A binder that settles on a helical surface has to solve two chemical problems at once: it must cover the exposed nonpolar side chains, and it must accommodate the charged and polar groups among them, which give up their water only at a cost. The site considered here, on the excreted virulence factor EspC (type VII ESX diderm) from Micromonosporaceae, presented such a mixture to a nanobody of 120 residues.

The target sequence, possibly one domain of the protein, was: MTYISTMPFGPFVAEPPVEAMRQPAAASIQRCYRWLEAASPVLPQVAALAPGLVTAVQQYAAQQYAASLHQSVAVLQTVQHLRATVPGLPAL

The starting nanobody was: QLQLVESGGGLVQPGGSLRLSCEASGFISRISITGWYRQAPGKQRELVAYILIEGITNYADSVKGRFTISRDNAKNTVYLQMNSLRPEDTAIYYCAKWVFDDSGELLAYWGKGTPVTVSS

This is the structural model for those sequences.
Amino acid sequence: MTYISTMPFGPFVAEPPVEAMRQPAAASIQRCYRWLEAASPVLPQVAALAPGLVTAVQQYAAQQYAASLHQSVAVLQTVQHLRATVPGLPAL
Amino acid sequence: QLQLVESGGGLVQPGGSLRLSCEASGFISRISITGWYRQAPGKQRELVAYILIEGITNYADSVKGRFTISRDNAKNTVYLQMNSLRPEDTAIYYCAKWVFDDSGELLAYWGKGTPVTVSS
């Protein structure tokens, strides 16, 4: 299914269907988790990112996949900022 | 299938302690997030504590300093040590675990709940 959904009677949909965001949201959460697992022994302060990840998990569990993706991407953006400023952190 | 078995609930006087256990069996993914939730009568279920990776833990403000979540990976068990219990802690306590399956899906598993009553 593409981002432009063909509904029987609806106009073009500007954003992807909820179901289409489920896989990207899960992948984004998994990427956050794996990064935290690798980074935690190097810089324990990365634990401060955990609340954002848990929020994304709760949104995913509530089938709010677009919100979950947005939240987990925000965590990944913070990770990229940390990697640019703190040496020795793992790659994404 | 992942199965969660909760134990350790019961009746306790205010100021007392209980230790809840959540033992996982069956398929066990290396990537998992375990949380304790509680639901008092007439209230929404709330997250009490969670444990992620190697001691990354967090707590609801209402239990901070009194409850401790911990994990024993050898036993596939997560604990909730509840100290200085108050009548407001009376609820059914549920263990939940989120795991990634082989296809990359994020799946939630819940225990049946273990009741905790704090009353004088």

Residues were numbered sequentially along each chain, with no antibody numbering scheme. All structures and binding outcomes were predictions drawn from modelled interfaces, and none was measured.

In the starting model, the target's Y33 was surrounded by binder residues I31, S32 and I33 of CDR1 and L52 and I53 of CDR2. Binder Y50 lay against target A50 and V54, and binder I56 against target A47. In CDR3, W98, F100 and L106 together covered target I29, Q30, V57 and Y60, while E105 formed a salt bridge with target R22 and a hydrogen bond to target Y60. This nanobody was the first lead, and each design was built on and compared with the current lead.

Applied to this binder, F100→Q was predicted to be detrimental to binding. The phenylalanine in CDR3 had rested on target I29 and Q30. Glutamine kept Q30 and hydrogen-bonded to it, but let go of I29. Elsewhere, binder L52 gained target A50 and binder I31 lost target R34. The new hydrogen bond apparently did not repay the loss of nonpolar contact.

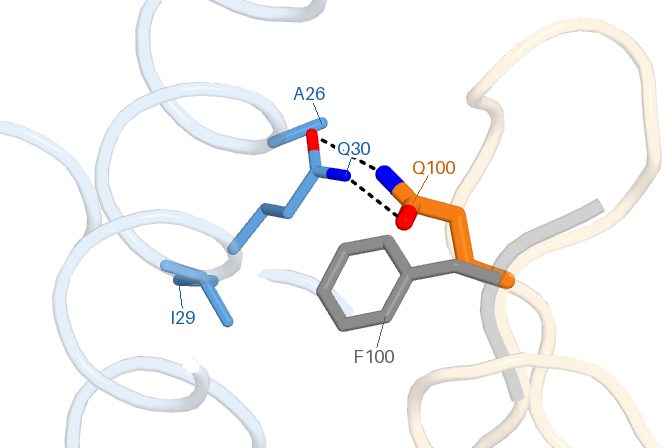
F100→Q beside target I29 and Q30, with the old side chain in gray, the new one in orange and target residues in blue. Here and below, any dashes link polar atoms that lie close in one sampled model; some don't hold up in repeat predictions, and the text doesn't count them.

The best guess from the model was that E54→K left binding unchanged. The glutamate in CDR2 had no stable partner, whereas lysine lay against target E37. Opposite charges attract, but no salt bridge appeared, and water may have screened much of the attraction. The mutation was set aside.

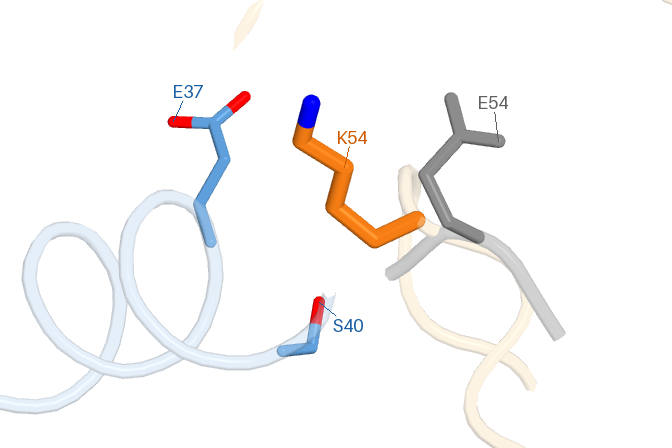
E54→K with target E37 and S40.

The I56→Y + E105→A variant was predicted to bind far less strongly. In CDR2, tyrosine kept the contact with target A47, reached S40 and hydrogen-bonded to the backbone of target P44, while binder L52 gained target A50. In CDR3, alanine gave up the bonds to target R22 and Y60 and only grazed A26. The lost salt bridge was a plausible cause, but its effect could not be separated from that of the bulky tyrosine.

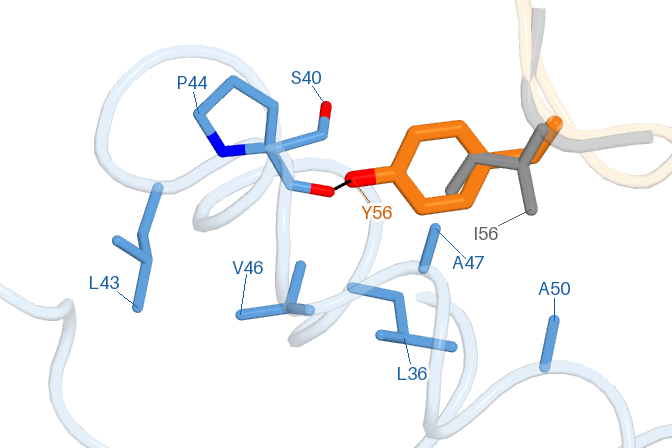
I56→Y among target L36, S40, P44 and A47.

As a variant of the current lead, I53→V was predicted to be an equally effective binder. Valine is one carbon smaller than isoleucine, yet it met the same target residues, Y33 and E37. The extra carbon seemed dispensable in this setting, and the lead stayed as it was.

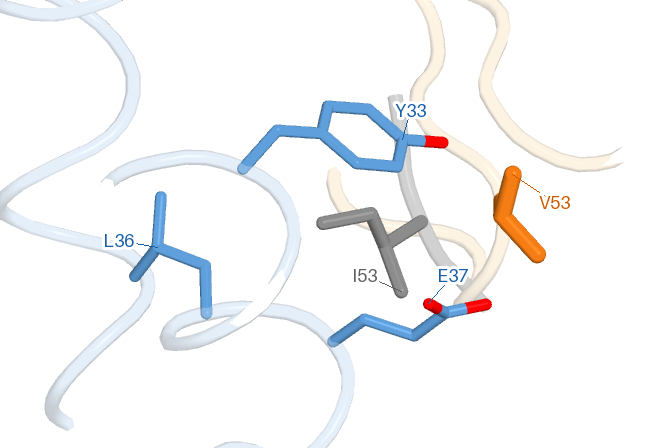
I53→V next to target Y33, L36 and E37.

With R30→S, the computed affinity stayed about where it was. The arginine in CDR1 had only brushed target E37, and serine made no lasting contact. Their opposite charges had evidently contributed little, and the change was not kept.

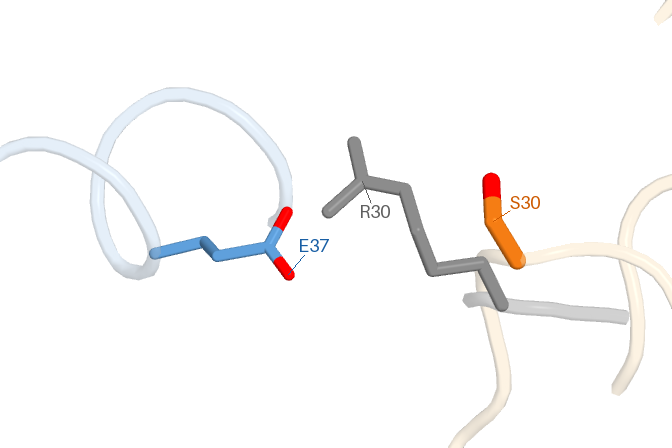
R30→S near target E37.

Introducing I33→D was predicted to be severely detrimental to binding. The isoleucine in CDR1 had lain against target Y33. The variant could not be placed reliably on the target, so its contacts were unknown. A reasonable inference was that a carboxylate, which is costly to strip of water, could not replace a hydrocarbon beside an aromatic ring.

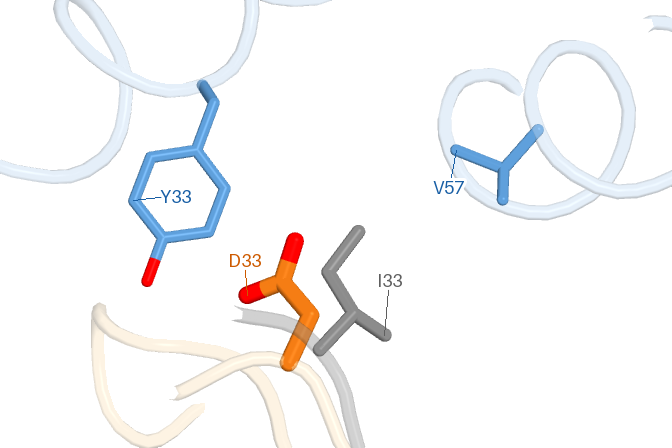
I33→D laid onto the earlier design's pose, with target Y33 and V57.

The expectation from the model was that L52→F + E54→K strengthened binding. Leucine had touched only target Y33, whereas phenylalanine spread across Y33, L36, E37, A50 and L53. Binder K54 lay against target E37 and made a backbone hydrogen bond to it. Binder I56 gained target L36 and S40, although binder I53 no longer leaned on E37. Since E54→K alone had been predicted to be neutral, the ring probably mattered by filling a largely nonpolar hollow, perhaps helped by the lysine. This design became the current lead.

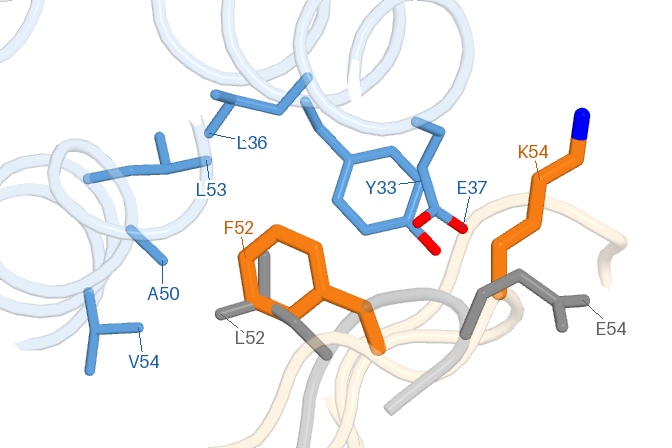
L52→F + E54→K with target Y33, L36, E37, A50 and L53.

The Y50→L variant was predicted to bind less strongly than this new lead. The tyrosine in CDR2 had covered target A50 and V54, and leucine retained only V54. Neighboring contacts shifted too: among other changes, binder F52 and N58 gained target V54, while F52 lost target E37 and binder L106 lost target V57. The broad ring may have helped to seat the whole binding face.

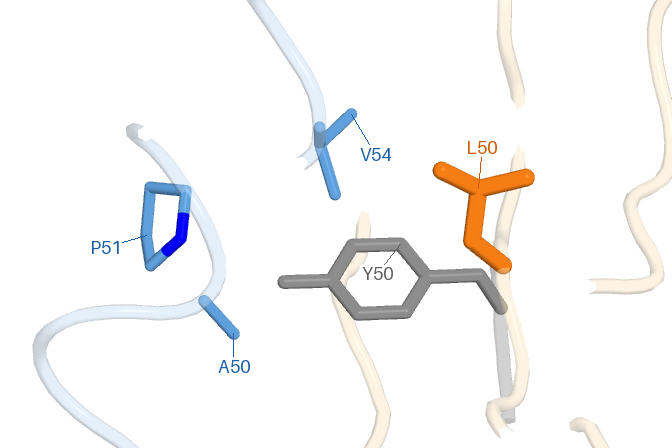
Y50→L opposite target A50, P51 and V54.

As a variant of the current lead, K54→G was predicted to be a weaker binder. The backbone hydrogen bond to target E37 survived, but the side-chain contact with it disappeared. This suggested that the lysine side chain was useful alongside binder F52, though the flexibility of glycine could also have made the loop harder to order.

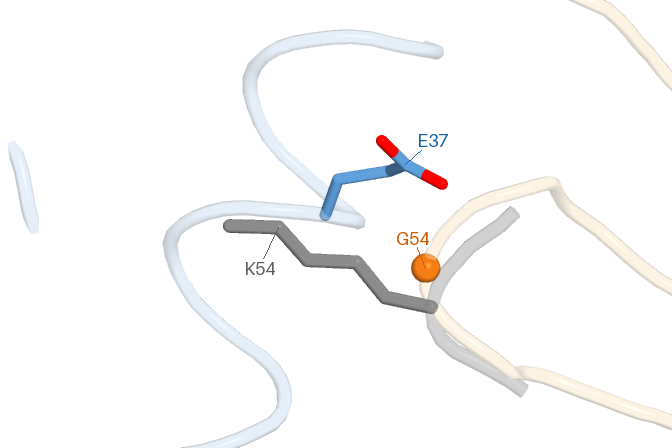
K54→G beside target E37.

With K54→E + E105→D, the modelled affinity fell. Glutamate at binder position 54 lost its hold on target E37, as might be expected of like charges. Aspartate at 105 kept the negative charge but, being one methylene shorter, traded the salt bridge with target R22 for glancing contacts with R22, Q23, A26 and Y60. Binder Y50 and F52 also lost some contact. Either mutation could have been responsible, and neither was kept.

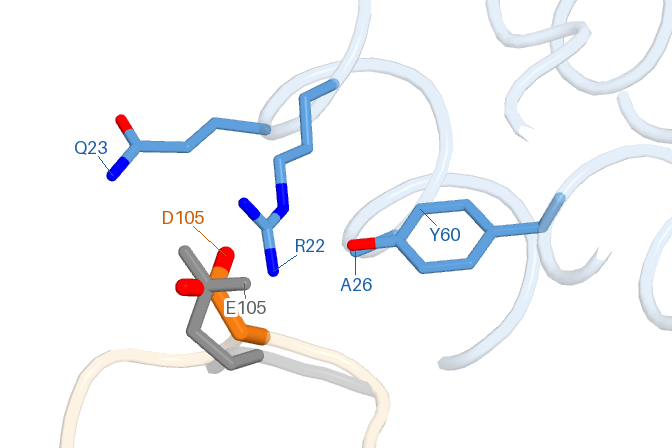
E105→D among target R22, Q23, A26 and Y60.

Applied to the current lead, A108→Q was predicted to be beneficial for binding. The alanine in CDR3 had made no consistent contact, and the longer glutamine just reached target A61. So light a touch did not explain the gain. The mutation was carried forward, giving a lead with F52, K54 and Q108.

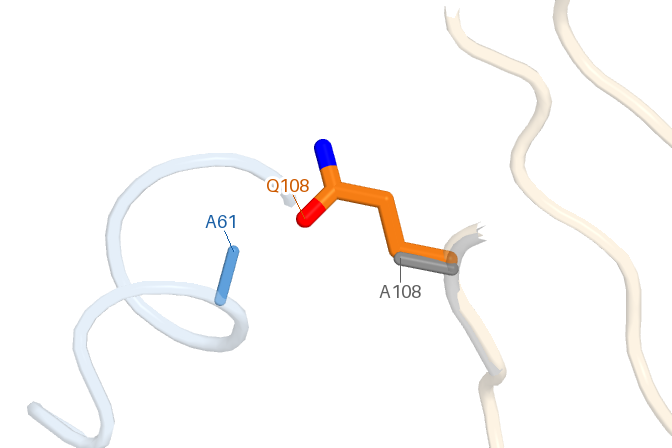
A108→Q near target A61.

The model suggested that the reversion F52→L weakened binding. Leucine kept target Y33 and A50 and made a backbone hydrogen bond to Y33, but lost L36, E37 and L53. Binder I53 moved against target Y33, and both I53 and K54 lost their backbone hydrogen bonds to target E37. This design isolated the value of the phenylalanine, which appeared both to fill space and to position the adjoining backbone.

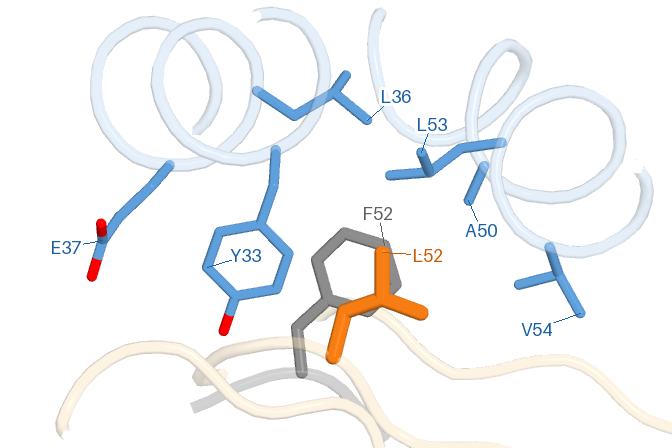
F52→L among target Y33, L36, E37, A50 and L53.

The I56→F + Q108→L variant was expected to bind much less strongly. Phenylalanine kept the isoleucine's contacts with target L36, S40 and A47 and added V46, while leucine, like glutamine, only skimmed target A61. However, target E37 lost its contact with binder F52 and its hydrogen bonds with the backbone of binder I53 and K54. The larger residue at 56 may have displaced CDR2, although a cost from removing Q108 could not be excluded.

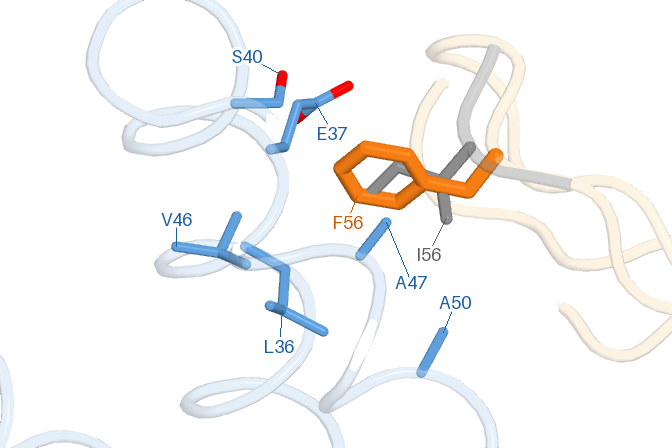
I56→F with target L36, E37, S40, V46 and A47.

As a variant of the current lead, I53→L was expected to bind about equally well. Both isomers engaged target E37 through a backbone hydrogen bond, which does not call for any particular side chain. Isoleucine was retained.

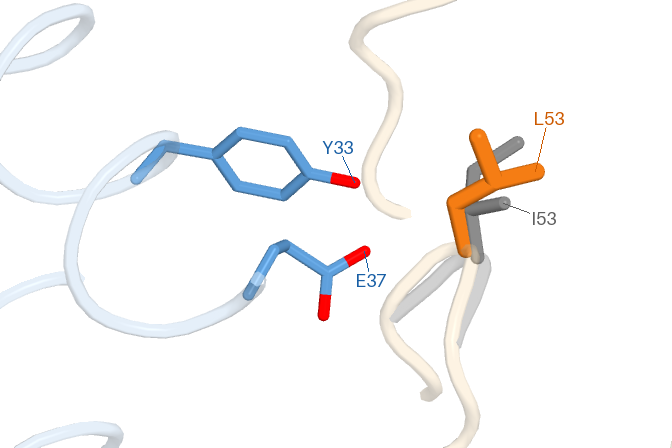
I53→L beside target Y33 and E37.

With I53→V, the predicted affinity rose. Valine made the same backbone hydrogen bond to target E37, so the contacts offered no explanation. The mutation had been predicted to be neutral in the starting nanobody, where this side chain lay against the target. Perhaps a residue smaller than isoleucine or leucine became useful only once the loop was seated differently. V53 joined F52, K54 and Q108 in the current lead.

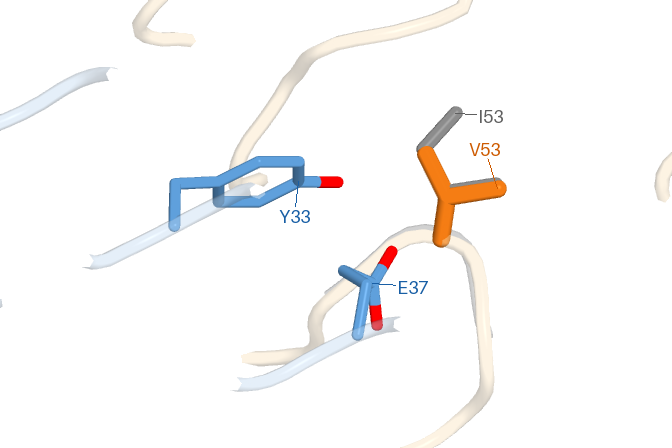
I53→V beside target Y33 and E37.

Applied to this lead, F52→L was predicted to be detrimental to binding. Of the patch that the ring had covered, leucine held only target Y33. Binder V53 turned to Y33, the backbone hydrogen bonds from V53 and K54 to target E37 were lost, and so was a hydrogen bond from the binder's framework residue Y37 to target Q58. The preference for phenylalanine thus held with either isoleucine or valine next to it.

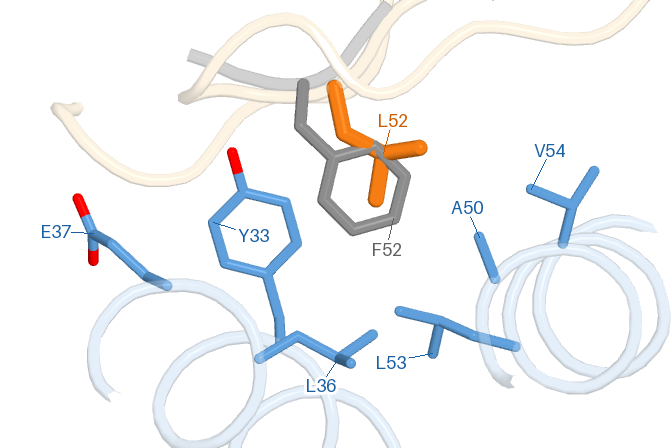
F52→L with target Y33, L36, E37, A50, L53 and V54.

The computed estimate was that D102→S left binding unchanged. Neither residue at this CDR3 position made sustained contact with the target, so removing the charge presumably disturbed little. The lead kept its aspartate.

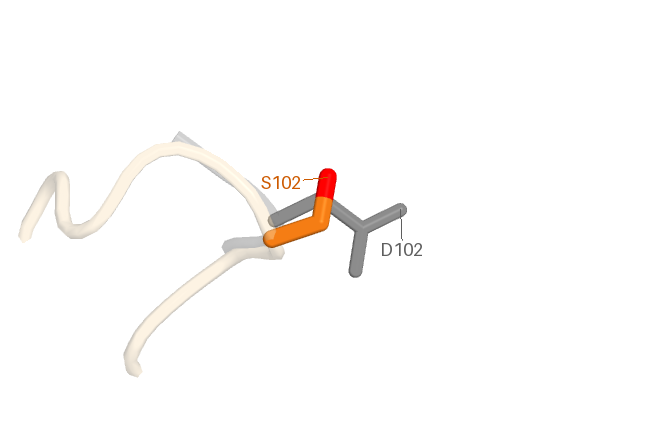
D102→S, with no target residue close enough to be drawn.

The R30→S variant was predicted to bind about as strongly as the current lead. Arginine and serine alike made only marginal contact with target Y33. As in the starting nanobody, this CDR1 position seemed peripheral, and the mutation was not adopted.

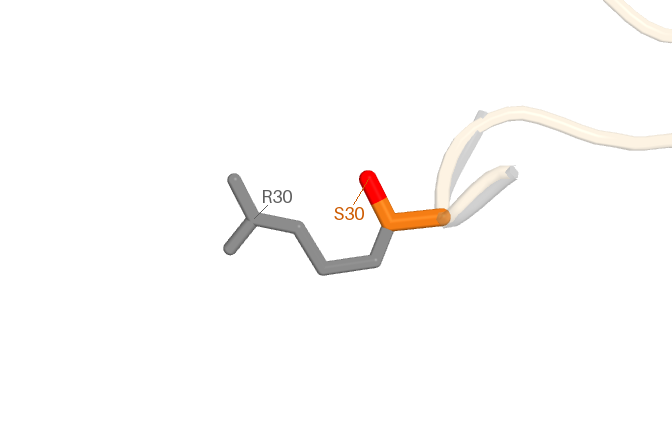
R30→S, with no target residue near enough to appear.

As a variant of the current lead, I56→L + L106→H was predicted to be a far weaker binder. In CDR2, leucine kept target A47 but lost L36 and S40, despite having the same volume as isoleucine. In CDR3, the more polar histidine kept target Y60 but lost I29 and V57. Binder V53 gained a backbone hydrogen bond to target Y33. Poorer packing in both loops was the likely cause, though the share of each mutation was unknown, and the pair was discarded.

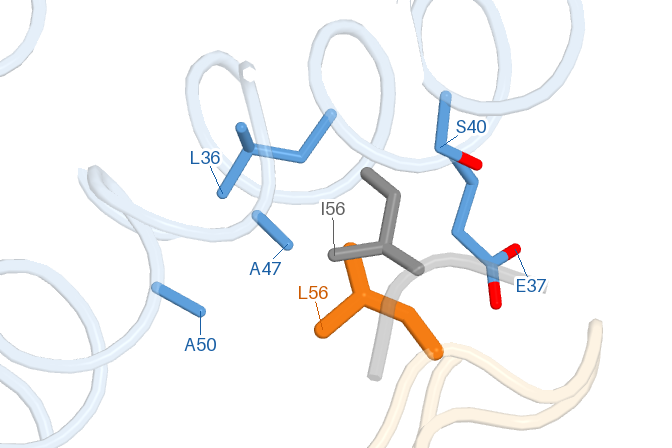
I56→L among target L36, S40, A47 and A50.

The best design overall therefore carried L52→F + I53→V + E54→K + A108→Q. It was predicted to bind far more strongly than the starting nanobody, and its interface was modelled with confidence.

Its sequence was: QLQLVESGGGLVQPGGSLRLSCEASGFISRISITGWYRQAPGKQRELVAYIFVKGITNYADSVKGRFTISRDNAKNTVYLQMNSLRPEDTAIYYCAKWVFDDSGELLQYWGKGTPVTVSS

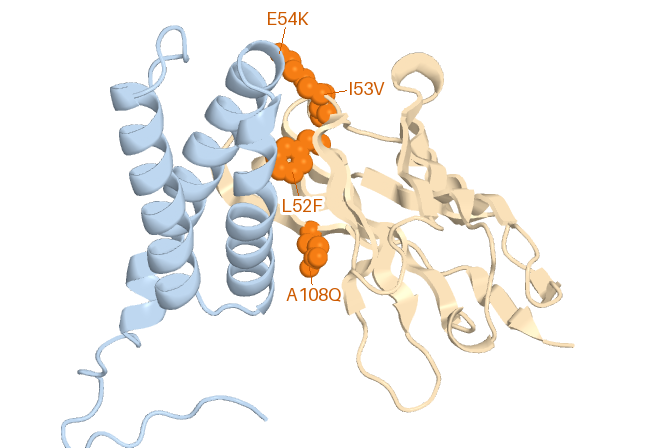
The final complex, with the target in pale blue, the binder in pale orange and the side chains that differ from the start as orange spheres.

Taken together, the predictions favored a closely fitted nonpolar face supported by a few polar bonds. In the binder's CDR2, they preferred aromatic rings to leucine at position 52, over target Y33, L36, A50 and L53, and at position 50, over target A50 and V54. With F52 in place, they favored a compact valine at 53 and a lysine at 54, both hydrogen-bonded through the backbone to target E37. Isoleucine remained the safest choice at binder position 56, although its replacements were only tested alongside other mutations.

In the other loops, the predictions favored a nonpolar binder I33 against target Y33 and a phenylalanine at 100 over target I29 and Q30. The best model also kept binder I31 and S32 at target Y33, W98 on target V57 and framework Y37 bonded to target Q58, none of which was varied. Paired mutations gave more tentative support to a hydrophobic binder L106 and to a glutamate at 105 long enough to reach target R22. Glutamine at 108 helped for no evident structural reason, while binder positions 30 and 102 tolerated serine. The changes to avoid, on these predictions, were charged or polar residues in place of the nonpolar contacts, a shortened side chain at the salt bridge, and any substitution that drew the CDR2 backbone away from target E37.